Interviewer: The target is a bacterial SMI1/KNR4 family protein.

Target sequence: MPFAQTGAGDHYCFFASGQHDGEMPVVLLWHDQDEARYLAKNLQDFIFHMLLNSMADQDTYNEVSDGEFREQLEKTMLTHARYLTPEQAQVLQTLLSRDIIDYEVALPKGRREAHRGLLTDTELASLRDELIPYDKFDHCFAYSTAS

Starting binder sequence: SEERRRRVELFRRVSRALSRLRESGEIRSAEDAASVIQREFGLTPEEFLDLLIEYANHPEESGSDSEFGFVFFYSFFGLLFPLLPFLAFQ

Predicted structure:
Amino acid sequence: MPFAQTGAGDHYCFFASGQHDGEMPVVLLWHDQDEARYLAKNLQDFIFHMLLNSMADQDTYNEVSDGEFREQLEKTMLTHARYLTPEQAQVLQTLLSRDIIDYEVALPKGRREAHRGLLTDTELASLRDELIPYDKFDHCFAYSTAS
Amino acid sequence: SEERRRRVELFRRVSRALSRLRESGEIRSAEDAASVIQREFGLTPEEFLDLLIEYANHPEESGSDSEFGFVFFYSFFGLLFPLLPFLAFQ
Repeated sequence: MPFAQTGAGDHYCFFASGQHDGEMPVVLLWHDQDEARYLAKNLQDFIFHMLLNSMADQDTYNEVSDGEFREQLEKTMLTHARYLTPEQAQVLQTLLSRDIIDYEVALPKGRREAHRGLLTDTELASLRDELIPYDKFDHCFAYSTAS
Repeated sequence: SEERRRRVELFRRVSRALSRLRESGEIRSAEDAASVIQREFGLTPEEFLDLLIEYANHPEESGSDSEFGFVFFYSFFGLLFPLLPFLAFQ
């Protein structure tokens, strides 16, 4: 099942003390660095972003066929679509109707990696910036758990 | 409302328990967390997702948690987003 649950020990959290205008940010906590990274302004946008990421990358499900990939995405939509805005859900349903494509992702130091998905990393970034804009996205900050 | 306060508090209790058990090494996977949630709190993964959404949508009540800064829900995400968040952030 998900090997990521035992990966680097990273955690998804609400950042309650970072609330702004009634929005409770979702952050990724690094277990061994006392650092957090902003992922979304709220849980709804986080769910949408993670579904977009899943649709862009068949390897999310570790060596599944094209048919298994679609099946997993459809199951996830059935369990999560009700928590999305109608616009967010519509965009994801439209993406699910696409053909799976091959594309390349640019990596650090000029390396490239082959991916398969329903959209490219470039289109994913464009949709994220259009539909769930977040000025703090991917910014890191240090924290302390001592009280 | 009183019902909403009870559900927010229930989520806090689950979150604190998961955080404690993860810190002690007793939980290492989303399956472990789901087992604890079901065994200790009598909640299905879908019921816990409903609590999570409600907690997130009522920041006026959840905002009182600011002293700790973070409220963990990552242990449940193996059922919500099995492999997705880890791979997407490489």

All structures and binding effects here are computed estimates, untested by experiment.

The binder's F70 lies against target C13, F15, V27, L29, A36, F141 and Y143. What does F70M do to affinity?

Designer: It leaves predicted affinity about the same. The binder repositions, and methionine keeps those contacts except L29 and A36, perhaps a passable hydrophobic substitute here. The starting design remains the template.

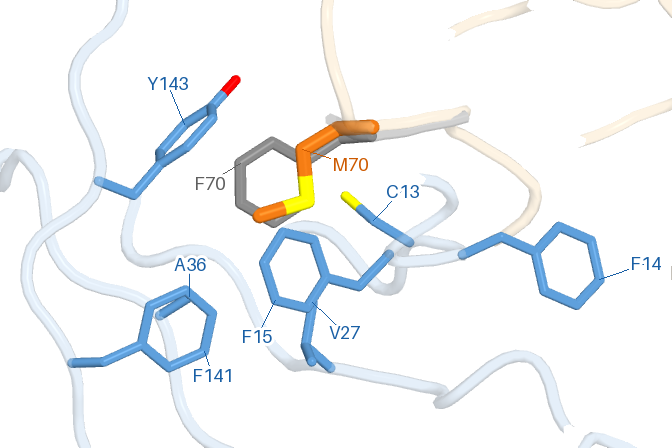
F70M (old side chain gray, new orange) among target residues in blue, including F15, V27, F141 and Y143. In every panel, a dashed line is a polar contact in that particular model; the discussion ignores those that don't recur across predictions.

Interviewer: Binder loop residue L83 has no consistent target contact. Does binding get worse or better with L83F?

Designer: Most likely neither, by the prediction. The ring reaches target Y61 and Q72, but binder F11 and R22 lose target F14 and H11, respectively, which may offset the gain. It is not kept.

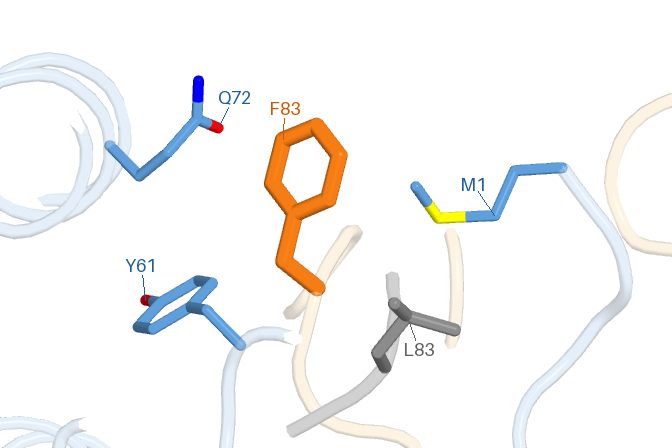
L83F with target M1, Y61 and Q72.

Interviewer: In the binder's loops, G69 makes a backbone hydrogen bond with target A16, while F81 has no steady partner. Is the binder improved by G69A/F81M?

Designer: It appears not; modeled binding hardly changes, so the template stays. The binder moves, A69 bonds to the backbone of target F14 instead, and M81 meets target Y61. Binder F73 loses its backbone bond to target Y12, so contacts seem merely traded.

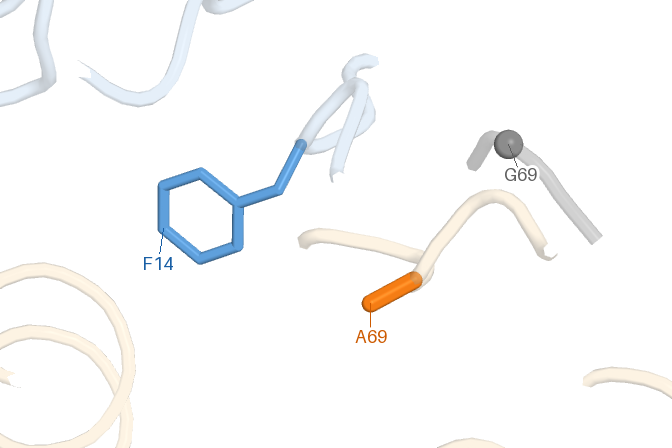
G69A with target F14.

Interviewer: Y74, in the binder's fifth helix, rests against target H11. Where does Y74S stand relative to the template?

Designer: Ahead in predicted binding, and it becomes the template. The binder settles differently, and serine hydrogen-bonds to the backbone of target Y12. A small polar side chain probably fits this strand edge better than a bulky ring.

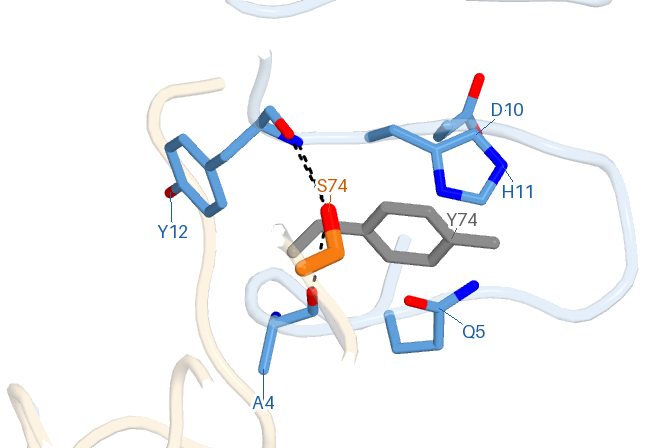
Y74S with target D10, H11 and Y12.

Interviewer: Binder F70 sits in its hydrophobic pocket, and binder F77 contacts target Y12 and F46. What does F70A/F77W do to affinity?

Designer: It reduces predicted affinity and is dropped. A70 has only a backbone bond to target F14, and W77 just grazes target L43. The binder slips, and its G69 and V71 lose their backbone bonds to the target. Emptying the pocket is a plausible cause, but either mutation could contribute.

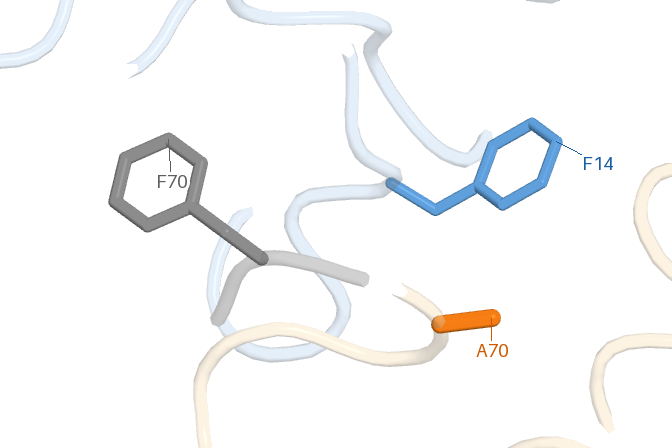
F70A with target F14.

Interviewer: Binder L49, in the third helix, touches target H80 and Y83, and binder S62 brushes target M24. Is binding worse or better with L49Y/S62T?

Designer: Worse, the prediction suggests, so neither is kept. Y49 retains those partners, adds target I47 and hydrogen-bonds to H80, while T62 makes only glancing contacts. The binder also moves, but the contacts don't explain the decline.

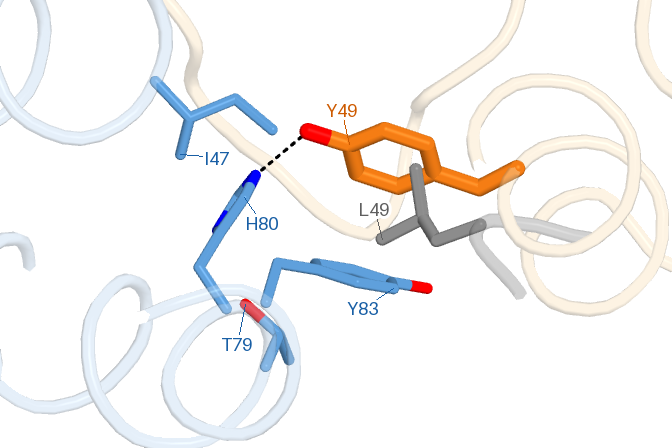
L49Y with target I47, T79, H80 and Y83.

Interviewer: Binder F70 nestles among target F15, V27, F141 and their neighbors. Is the binder improved by F70S?

Designer: It appears not; predicted binding worsens, and the template stays. Serine finds no lasting contact, the binder shifts, and its G69 and V71 again lose their backbone bonds. This suggests the ring both fills the pocket and holds the binder's strand in register.

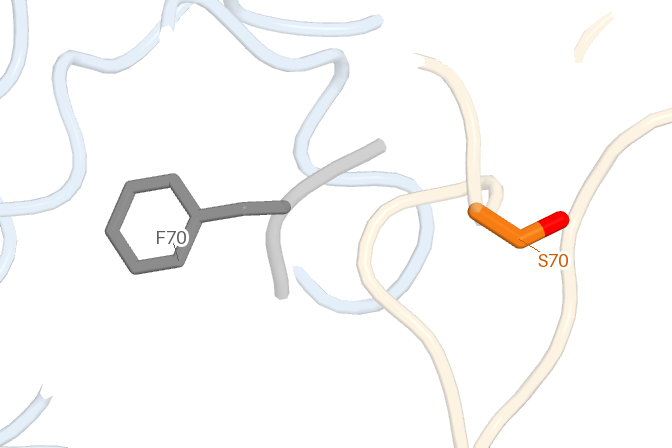
F70S, with no target residue near enough to draw.

Interviewer: Binder F77 lies against target Y12 and F46, and binder loop residue L87 skims Y12. Where does F77L/L87H stand?

Designer: Level with the template in predicted binding, so it is set aside. L77 keeps F46 but loses Y12, and H87 skims Y12 as leucine does. Both positions seem to tolerate some change.

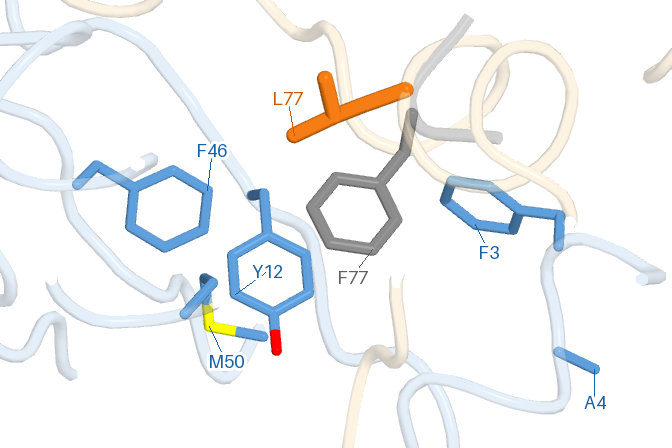
F77L with target Y12, F46 and M50.

Interviewer: With S74 in the template, binder F70 touches target C13, F15, V27, L29, F141 and Y143. What does F70M do to affinity now?

Designer: It reduces it in the model, so F70 stays. Methionine keeps all but L29. It may fill the pocket less completely than a ring, though the contacts don't show why that is tolerated in the starting design and costly here.

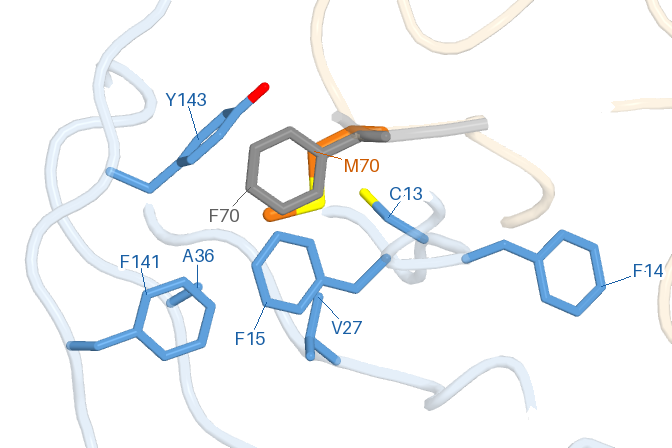
F70M with target C13, F15, V27, F141 and Y143.

Interviewer: Binder R22, in the first helix, now has no stable contact, and A56, in the third, sits against target F14 and L43. Is binding worse or better with R22A/A56N?

Designer: Neither, most likely; the computed result is similar and the template stays. In an altered pose, A22 meets target F3. N56 keeps alanine's partners and hydrogen-bonds to the backbone of target M24 and L43. Those bonds may only repay the cost of burying a polar group.

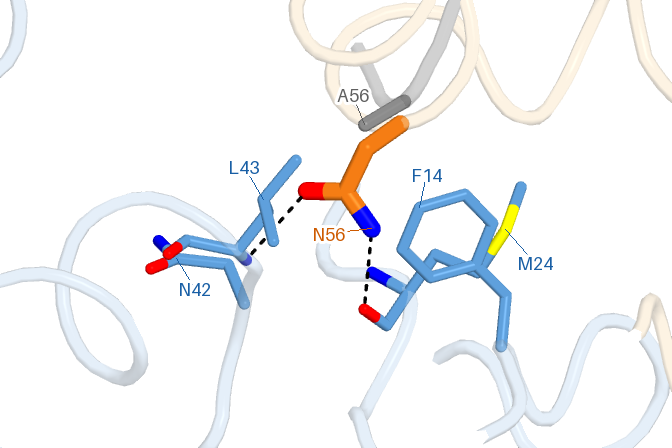
A56N with target F14, M24, N42 and L43.

Interviewer: F72, on the binder's strand, covers target H11, C13 and L29. Is the binder improved by F72E?

Designer: It appears not; predicted binding is about unchanged, and the mutation is not adopted. Glutamate keeps H11 and C13 but loses L29. Since even a charge is accepted, this ring looks dispensable, unlike its neighbor F70.

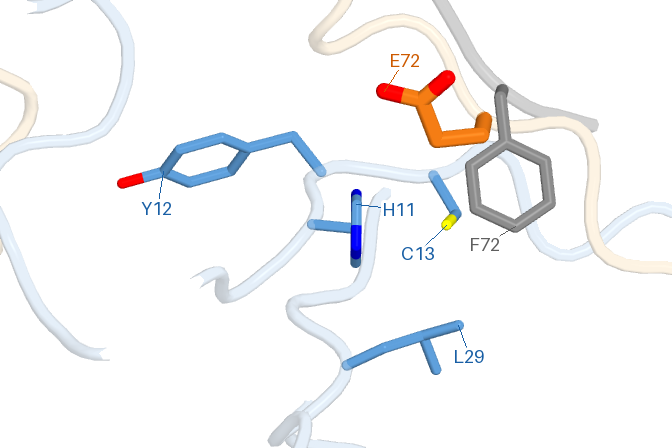
F72E with target H11, Y12, C13 and L29.

Interviewer: Binder E46, in the third helix, only grazes target T79, R82 and Y83, while binder F72 has the contacts just mentioned. Where does E46Y/F72S stand?

Designer: Ahead in predicted binding, making it the new template. Y46 lies against T79 and R82 and hydrogen-bonds to R82. S72 only brushes target P2, H11, Y12 and C13. Tyrosine may grip the target's helix better, or serine may relieve crowding; the effects can't be separated.

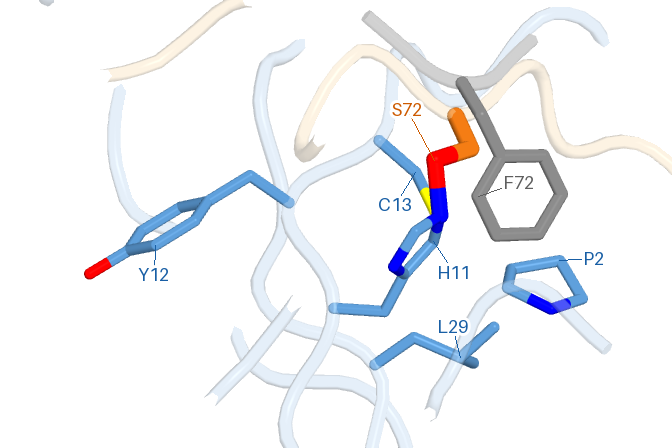
F72S with target P2, H11, Y12, C13 and L29.

Interviewer: Binder L49 touches target H80 and Y83. Binder F73, just past the strand, contacts target Y12, C13, F14, V26 and F46 and makes a backbone bond with Y12. What does L49E/F73L do to affinity?

Designer: It reduces predicted affinity sharply and is discarded. E49 swaps its packing for a salt bridge with target R82. L73 keeps the backbone bond but loses V26 and F46. The binder shifts, and its D50 loses a hydrogen bond to target Y83. Weakening two hydrophobic patches at once may explain it, though neither mutation can be singled out.

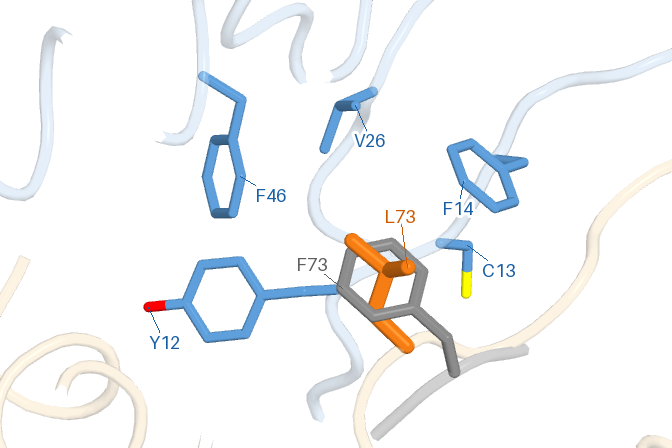
F73L with target Y12, C13, F14, V26 and F46.

Interviewer: V71, on the binder's strand, contacts target F14 through both side chain and backbone, and binder L87 now has no regular partner. Is binding worse or better with V71I/L87H?

Designer: Better, according to the model, and this becomes the template. I71 keeps both interactions and extends to target A16 and M24, while H87 only brushes target Y12. Isoleucine suits a strand and plausibly covers more hydrophobic surface, but its effect is not isolated.

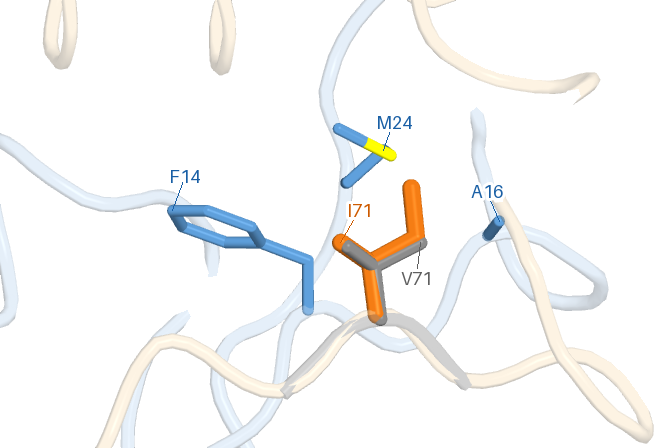
V71I with target F14, A16 and M24.

Interviewer: Binder P59, in the fourth helix, meets target Q19, G22 and M24, and binder loop residue F68 touches target T145. Is the binder improved by P59F/F68A?

Designer: It appears not; modeled binding weakens, so the template stands. F59 contacts target A16 and M24 but leaves Q19 and G22, and A68 scarcely reaches target S144. Binder I71 also loses M24. The new ring may crowd that spot, or the old one at 68 may be missed.

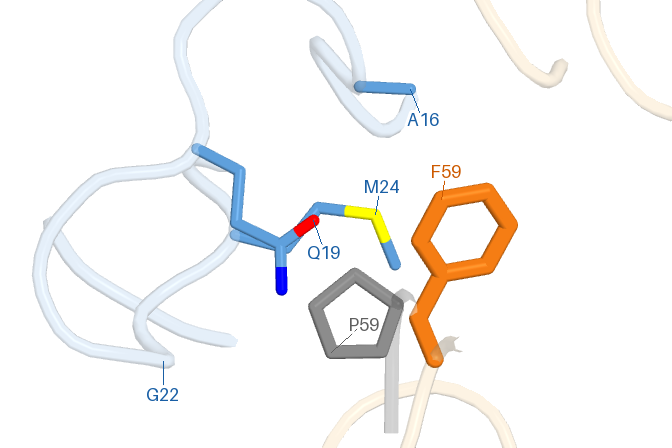
P59F with target A16, Q19, G22 and M24.

Interviewer: Binder F77 now rests against target Y12 and M50. Where does F77L alone stand?

Designer: Level in predicted binding, so F77 stays. Leucine keeps Y12 and exchanges M50 for target F46, which binder F81 loses. Either hydrophobic side chain seems adequate.

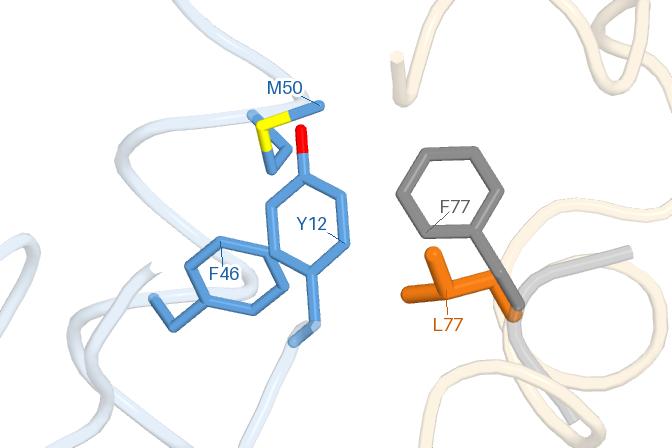
F77L with target Y12, F46 and M50.

Interviewer: Which design is best overall?

Designer: The one carrying E46Y/V71I/F72S/Y74S/L87H. It is predicted to bind far better than the start, with a confidently modeled interface.

Its sequence is: SEERRRRVELFRRVSRALSRLRESGEIRSAEDAASVIQREFGLTPYEFLDLLIEYANHPEESGSDSEFGFISFSSFFGLLFPLLPFHAFQ

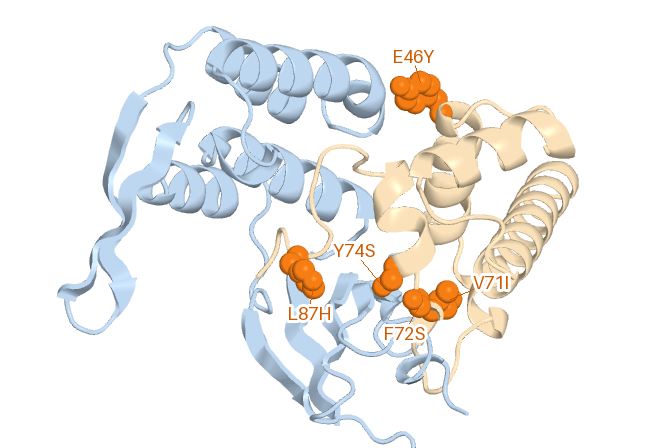
The final complex, with the target pale blue, the binder pale orange and side chains differing from the start as orange spheres.

Interviewer: What does this target want from a binder?

Designer: The predictions favor a strand segment whose backbone pairs with target Y12, F14, A16 and S17. Along it, they favor phenylalanine at binder position 70, in the pocket around target F15, V27 and F141, and a small hydrogen-bonding residue at 74. Phenylalanine at 73 and isoleucine at 71 look useful, although the evidence comes from double mutants. Position 72 needs no ring, and 77 accepts leucine or phenylalanine.

The binder's third helix supplies another face. Hydrophobic L49, L52, I53 and A56 cover target F14, L43 and Y83, while D50 and Y46 engage target R82.

The models argue against shrinking F70 and, less specifically, against the pairs that replace L49 or P59. Added hydrogen bonds or salt bridges do not reliably improve predicted binding, so preserve the hydrophobic fit and strand pairing first.